User: The target is a bacterial FMN reductase.

Target sequence: MKIIGLSGSIAGNKTRIAVNYTLKKIKELSPEMEVELVDLADYNMEFSDGRDYRDYTGDTKKLIEKLIQADAYVIGTPTYQSSIPGVLKNVFDLLPVDSFKDKVISIISTAGSEKHYLSAEYQLKPILYYMKAIVVPKYVFLEDKHYRAGEIVADEISFRLERLAQDTLDSIDSYKILLQRKEDSYDF

Starting minibinder: HDERDDIDRLLIRVIIYIRSEGIDAADMSDAELEEIIRAVQDEYGLEADDDEVSEIAAEVRALLQ

A model of the two together, with the target as the first chain:
Amino acid sequence: MKIIGLSGSIAGNKTRIAVNYTLKKIKELSPEMEVELVDLADYNMEFSDGRDYRDYTGDTKKLIEKLIQADAYVIGTPTYQSSIPGVLKNVFDLLPVDSFKDKVISIISTAGSEKHYLSAEYQLKPILYYMKAIVVPKYVFLEDKHYRAGEIVADEISFRLERLAQDTLDSIDSYKILLQRKEDSYDF
Amino acid sequence: HDERDDIDRLLIRVIIYIRSEGIDAADMSDAELEEIIRAVQDEYGLEADDDEVSEIAAEVRALLQ
Repeated sequence: MKIIGLSGSIAGNKTRIAVNYTLKKIKELSPEMEVELVDLADYNMEFSDGRDYRDYTGDTKKLIEKLIQADAYVIGTPTYQSSIPGVLKNVFDLLPVDSFKDKVISIISTAGSEKHYLSAEYQLKPILYYMKAIVVPKYVFLEDKHYRAGEIVADEISFRLERLAQDTLDSIDSYKILLQRKEDSYDF
Repeated sequence: HDERDDIDRLLIRVIIYIRSEGIDAADMSDAELEEIIRAVQDEYGLEADDDEVSEIAAEVRALLQ
């Protein structure tokens, strides 16, 4: 079982820090889980032109191939112009539409201030619903004030990220249990 | 496998919603539970008629007991 933490920012490090913190908590709670941080800042992505991702080369193809292989995701997004960044939207445009189908996705949202606390609710969740993900309903919102010297310093935020890590694992387990029950009901 | 349909997809999303929100399904009427199911249905754009919503409600109660 592989969980990818996707950091959807190419400016600064606050989104990456929050995503990586959550992945570390997932690994602590479930040591057998394979976790991987994928930071968009490390990739030189082309804009989607509607082609199949396999027709691209370089970082564009490599990133999409990596994302498709994961079983679940923690997606971190900053707020740019009251929405998700264009670089993150471009990743969704490059993914096959069913890439997230029945995969658990939890969300971390970062912004400069509280004014943008609903951006993930209205701008990211609808995309993930359309792509048929199983979205963990509660997400964690972080502001600049929650960080100091490249670290998360607000204890309430650290607690919420640990809760998000647990909710992610619980959602994965709930889906596995449901699938097992359906297979057992085919007793002929 | 083609046996995944909108009912099963709706069921798991409802279960995850209820657990994530800390809702005790035993404290809810059938109407309240069906209201949650329809709200989740609307968010995901999943198709379910009234009989299917009632079946999902019964399965949610059984799974969350």

All structures and binding outcomes here are computational predictions, and none comes from an assay.

For the first step, is the binder mutation Y44S tolerated without loss of affinity?

Reply: No, predicted affinity falls. In the binder's second helix, Y44 rests against target Y129 and hydrogen bonds to the backbone of target V135. Serine keeps a hydroxyl but is probably too short to reach either, and it makes no lasting contact. The starting design remains the parent, the best design so far, on which each step builds.

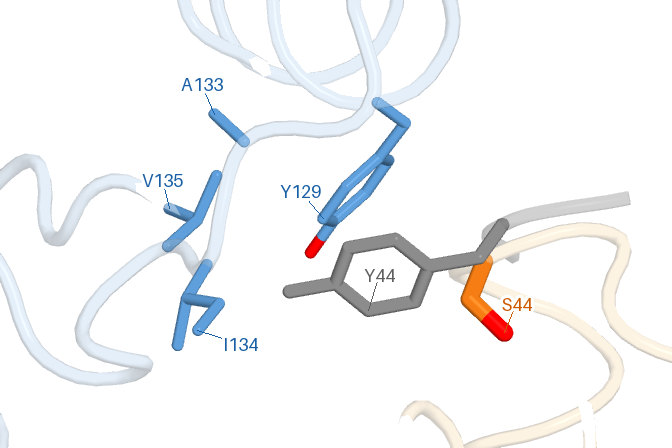
Y44S near target Y129 and V135, with the old side chain in gray, the new one in orange and target residues in blue. Each close-up shows one of several predicted models, with close polar atoms joined by dashes; the text follows the consensus of the predictions, so the two can differ.

User: True or false: the E3Y, R9E variant would outperform the parent in binding the target.

Reply: False, it is predicted to underperform by a wide margin, with no reliable bound arrangement. Both positions lie in the binder's first helix. E3 has no regular partner, whereas R9 forms a salt bridge with target D102 and leans on target K132. Reversing that charge could repel D102, although E3Y may contribute too. Neither mutation is kept.

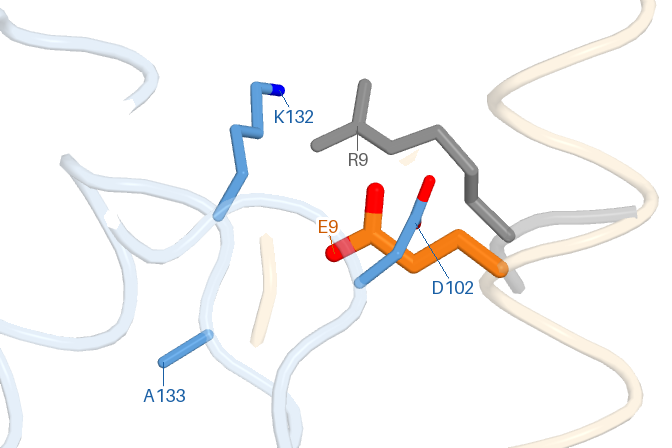
R9E beside target D102, K132 and A133.

User: What is the net effect on binding of E43V?

Reply: No net effect is predicted. E43, in the binder's second helix, touches target Y129 and sits near the like-charged target E121. Valine removes that charge pairing and still touches Y129, which suggests the charge matters little here. The parent keeps E43.

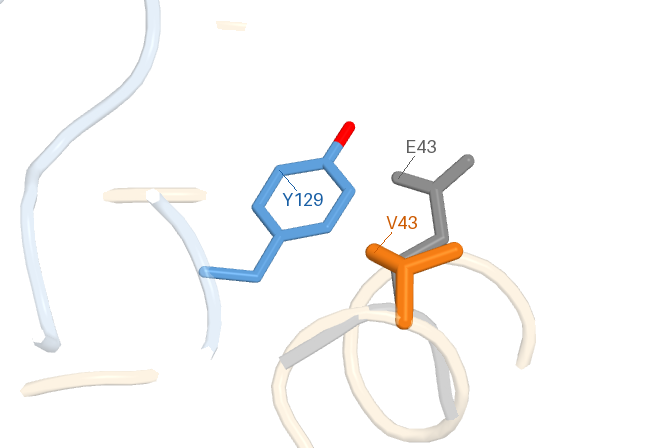
E43V next to target Y129.

User: Weaker or stronger: the binder with I16V?

Reply: Stronger, in the prediction. I16, in the binder's first helix, lies against target I134 and S171. Valine keeps both contacts and adds target V136. Binder R19 also comes to touch target D170, while binder R9 loses its salt bridge to D102. Trimming one carbon may let the helix settle more snugly while staying hydrophobic. This variant becomes the parent.

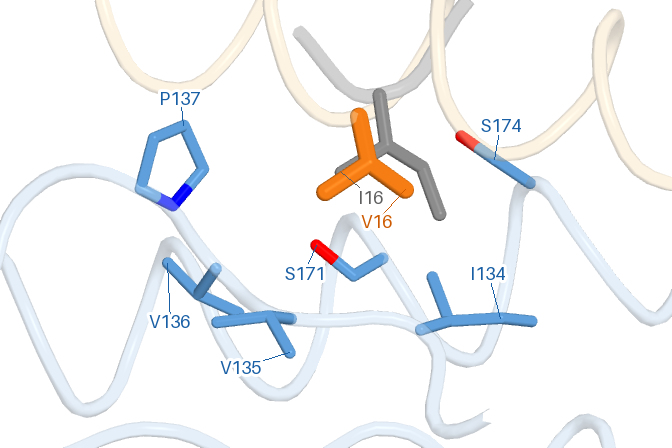
I16V among target I134, V136 and S171.

User: Compared with the parent, does the V16M, Y17F, Y44H version have improved binding?

Reply: No, predicted binding declines steeply, and the binder cannot be placed with confidence. In the parent, V16 nestles against target I134, V136 and S171, Y17 covers target P137, and Y44 reaches target Y129 and V135. A long methionine may crowd the first site, and histidine may fall short at the last, but the effects cannot be separated. All three are dropped.

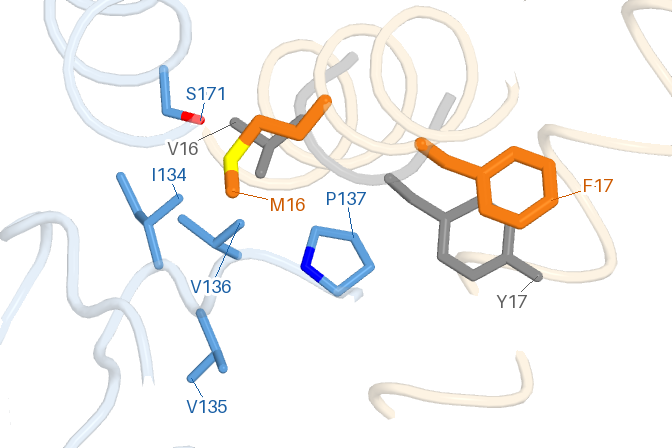
V16M and Y17F near target I134, V136, P137 and S171.

User: Is binding lost with I12L, R13Q and L63F?

Reply: No, the prediction is a gain. L12 keeps isoleucine's contacts with target I134, S174, Y175 and L178. Q13 gives up arginine's salt bridge to target D102 and its hydrogen bonds to the K132 and A133 backbone, bonding instead to the backbone of target V135. Binder R9 now engages D102 and K132, though binder S20 loses a bond to the target K138 backbone.

In the third helix, F63 trades leucine's contact with target R181 for S174, I177 and L178, a largely nonpolar surface that should suit a ring. No single mutation can take the credit, and all three enter the parent.

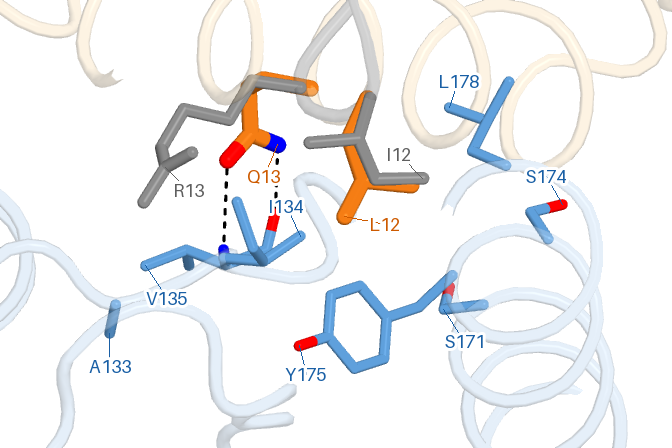
I12L and R13Q beside target I134, V135, Y175 and L178.

User: Is I15M tolerated without loss of affinity?

Reply: No, modelled affinity drops. Either residue at this first-helix position touches target L178, but with methionine, binder F63 loses its own contact there. New contacts from binder R9 to target K101 and from the binder A62 backbone to target R181 evidently do not compensate. The flexible methionine may disturb the packing around L178, and I15 stays.

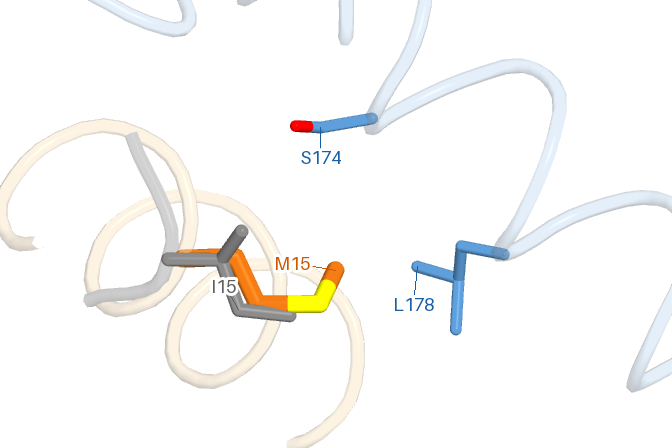
I15M beside target S174 and L178.

User: True or false: the D8E, L12D variant would outperform the parent.

Reply: False, it is expected to do far worse, and no convincing complex emerges. Binder D8 forms a salt bridge with target K182, which glutamate could in principle preserve. L12 sits among target I134, Y175 and L178, where a carboxylate would be costly to shield from water. That makes L12D the likelier cause, though it is not tested alone. The parent stands.

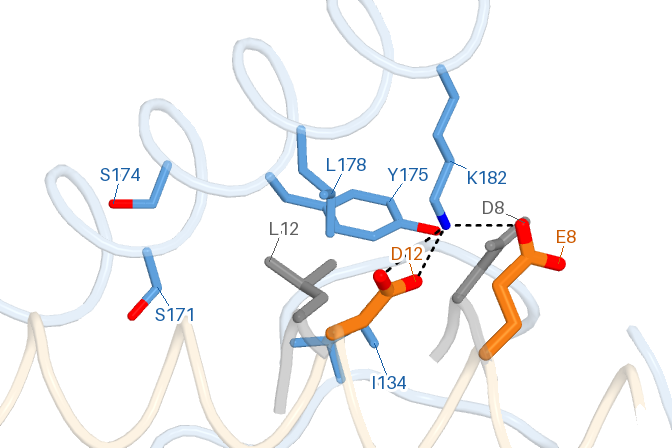
L12D and D8E near target I134, Y175, L178 and K182.

User: What is the net effect of R4N, S20Y and E21Q together?

Reply: A large predicted loss, leaving the binder's position uncertain. In the parent, R4 only grazes target K182. S20 touches target P137 and hydrogen bonds to D167 and, through its own backbone, to R163, while binder E21 pairs with target K138. Tyrosine may be too bulky at position 20, and glutamine cannot form the salt bridge. The blame cannot be divided, and none is carried forward.

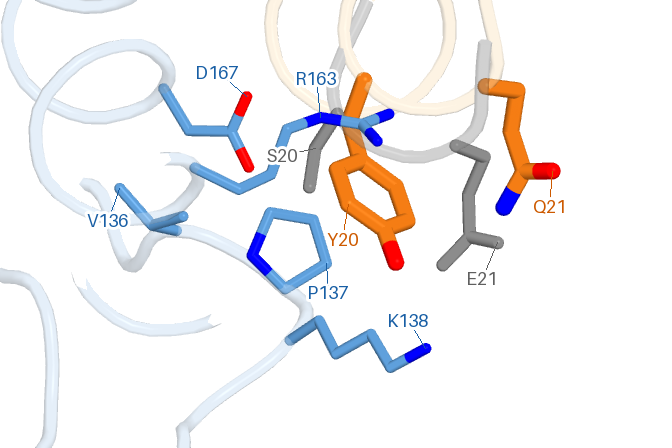
S20Y and E21Q near target P137, K138, R163 and D167.

User: Weaker or stronger: the binder with S20V and A48I?

Reply: Much stronger, as modelled. V20 gives up serine's hydrogen bonds but fits against target V136, P137, K138 and D167, plausibly filling a small nonpolar niche. Binder Y44 gains contact with target K132 and a hydrogen bond to the A133 backbone, while binder E21 loses its salt bridge and E43 its hydrogen bond to target Y129. Position 48, in a binder loop, stays off the target before and after. The contacts point to S20V, but an indirect effect of A48I is possible. Both join the parent.

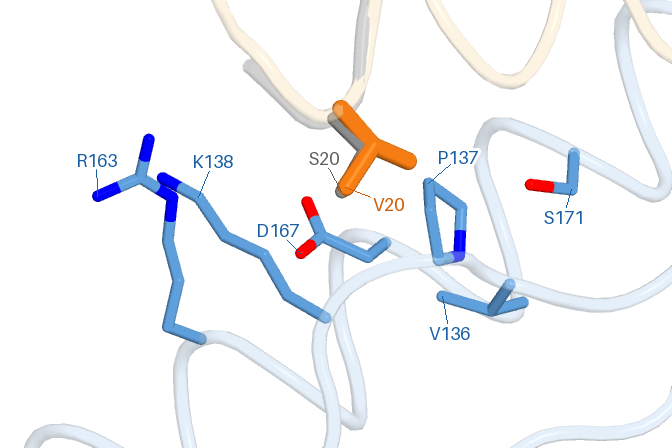
S20V among target V136, P137, K138 and D167.

User: Compared with this parent, does the E43Q version bind better?

Reply: No, predicted binding is on a par. Glutamine keeps the contact with target Y129 and adds a hydrogen bond to it. That bond may merely replace one with water, which would fit the indifference already seen with valine. E43 is retained.

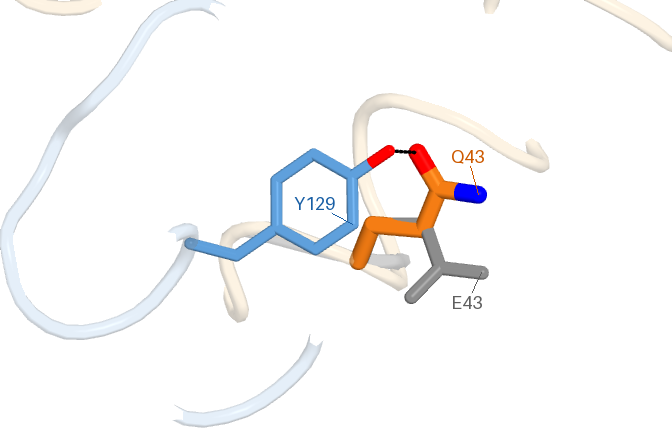
E43Q alongside target Y129.

User: Is binding lost with V20Y?

Reply: Yes, computed binding declines sharply. Tyrosine still touches target P137, K138 and D167, but loses V136. Binder R19 also loses its salt bridge to target D170, and binder E21 leaves K138. The ring probably cannot enter the niche that valine fills and displaces its neighbours, consistent with the earlier variant containing S20Y. The parent keeps V20.

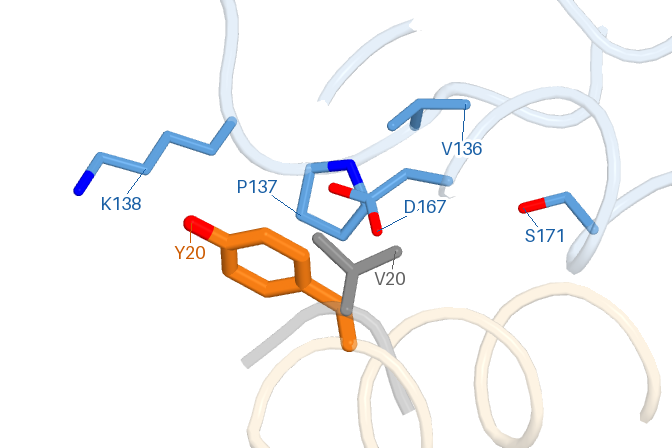
V20Y against target V136, P137, K138 and D167.

User: Are E43Q and S54R tolerated together without loss of affinity?

Reply: Yes, with predicted affinity about unchanged. Q43 again adds a hydrogen bond to target Y129. Position 54, in the binder's third helix, does not engage the target as serine or arginine, so the added charge seems to have little to act on. Neither is adopted.

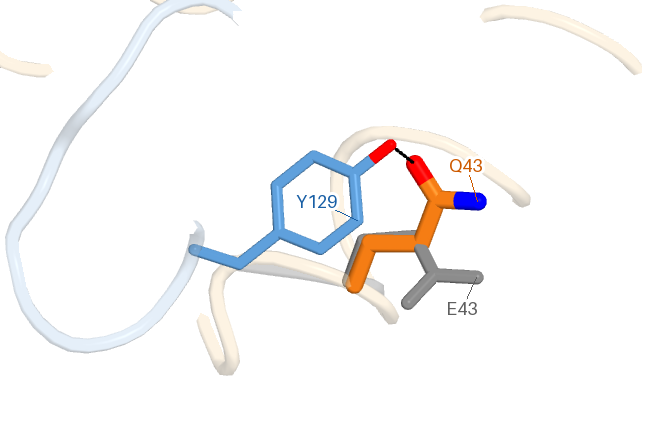
E43Q with target Y129.

User: True or false: the Y17F, V20E variant would outperform the parent.

Reply: False, it would fall far short according to the prediction. F17 touches target P137 just as tyrosine does. E20 gains backbone-mediated hydrogen bonds with target K138 and R163, but loses V136 and brings a negative charge close to target D167. The salt bridge from binder R19 to target D170 also disappears. V20E looks the more damaging, though Y17F is not cleared, and both are discarded.

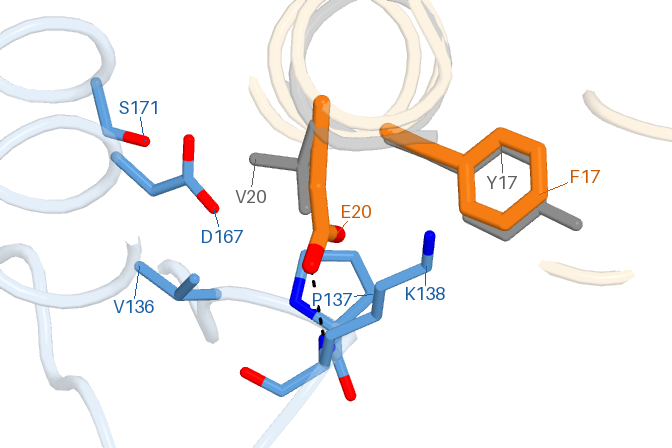
V20E and Y17F near target V136, P137, K138 and D167.

User: What is the net effect of D8Q, R9M and V16T?

Reply: A heavy predicted loss, with no trustworthy binding geometry. Neutral residues at binder positions 8 and 9 cannot keep the salt bridges to target K182 and D102. Threonine has valine's shape but would bring a hydroxyl up to the nonpolar target I134. Any of these could contribute, and the parent is unchanged.

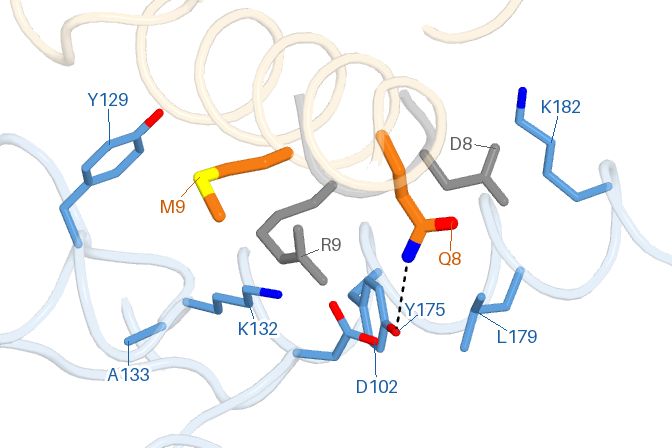
R9M and D8Q near target D102, K132 and K182.

User: Weaker or stronger: the binder with L11W and Q13F?

Reply: Far weaker by prediction, and the complex is too uncertain to show new contacts. In the parent, L11 rests on target L178, and Q13 touches target I134 and hydrogen bonds to the V135 backbone. Phenylalanine cannot make that bond, and either large ring might crowd the first helix away from the target. Neither is kept.

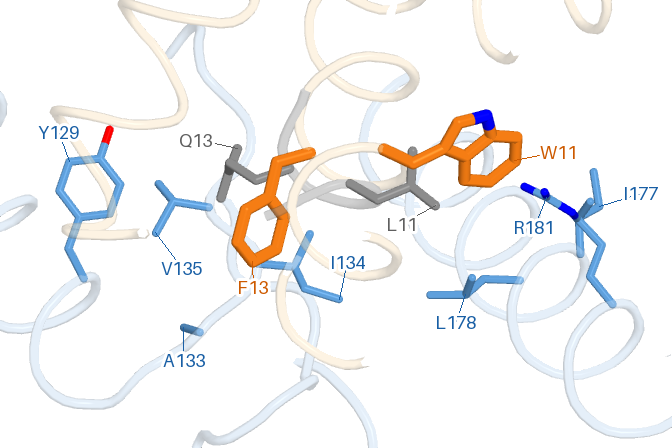
Q13F and L11W near target I134, V135 and L178.

User: Does the L11Y, R19I, Y44Q version improve on the parent's binding?

Reply: No, modelled binding is much poorer. Y11 still touches target L178. R19, however, has a salt bridge to target D170 and hydrogen bonds to its backbone and to S174, whereas isoleucine only brushes these residues. Q44 keeps target Y129 but loses K132 and the bond to the A133 backbone. Binder E21 and E43 regain polar contacts, apparently too little to offset the combined damage. The parent stays.

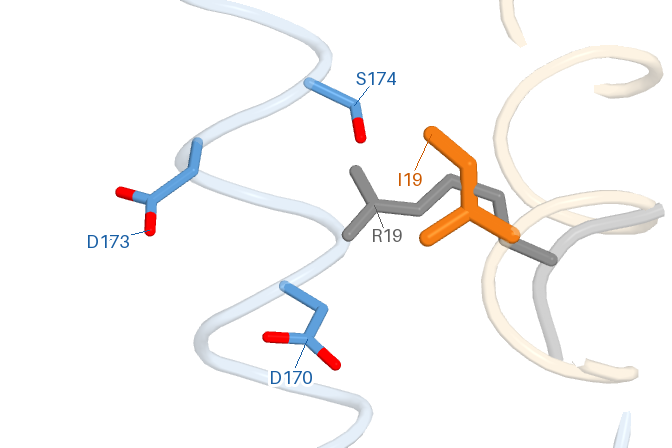
R19I near target D170, D173 and S174.

User: Is binding lost with V40I and E43Q?

Reply: No, it is predicted to be preserved at about the same level. Position 40, in the binder's second helix, has no persistent target contact with either side chain, and Q43 bonds to target Y129 as before. The pair is not carried forward.

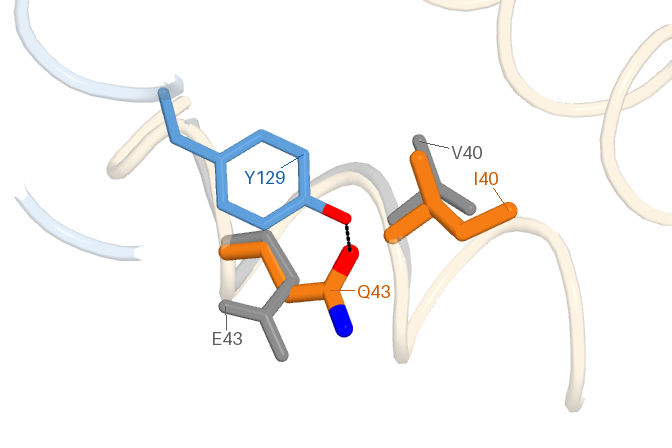
E43Q and V40I, with target Y129.

User: Which design is best overall, and what does this target want from a binder?

Reply: The best carries I12L, R13Q, I16V, S20V, A48I and L63F. It is predicted to bind far better than the start, with a confidently modelled interface.

Its sequence: HDERDDIDRLLLQVIVYIRVEGIDAADMSDAELEEIIRAVQDEYGLEIDDDEVSEIAAEVRAFLQ

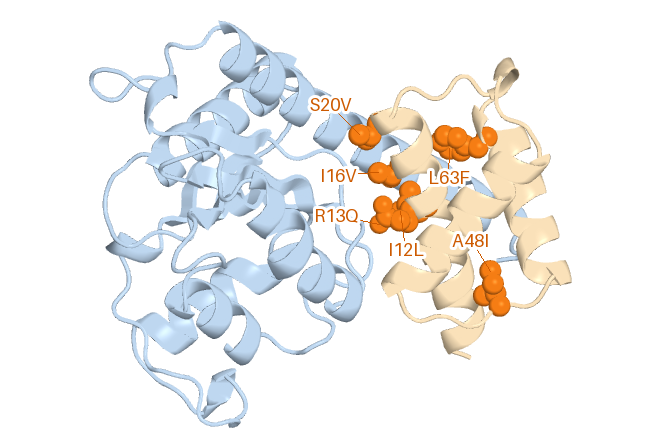
The whole final complex, with the target pale blue, the binder pale orange and side chains that differ from the start as orange spheres.

The predictions favor a first helix that lays aliphatic side chains between the target's I134 to K138 loop and the helix bearing S171 to L178. Binder L11, L12 and I15 gather around target L178, with F63 joining from the third helix, while compact valines suit binder positions 16 and 20. Binder Y17 covers target P137, and Y44 spans target Y129 and K132.

Around this core, the favored design has polar residues with matching partners. Binder D5 pairs with target K101, D8 with K182, R9 with D102 and R19 with D170, and binder Q13 bonds to the target V135 backbone. Binder position 43 accepts glutamate, glutamine or valine, and the mutations at 40 and 54 matter little.

The predictions disfavor tyrosine at binder position 20, methionine at 15 and serine at 44. On the less certain evidence of combined mutations, they also argue against acidic residues at 12 or 20, large rings at 11 or 13, and giving up the charges at 8, 9 and 19.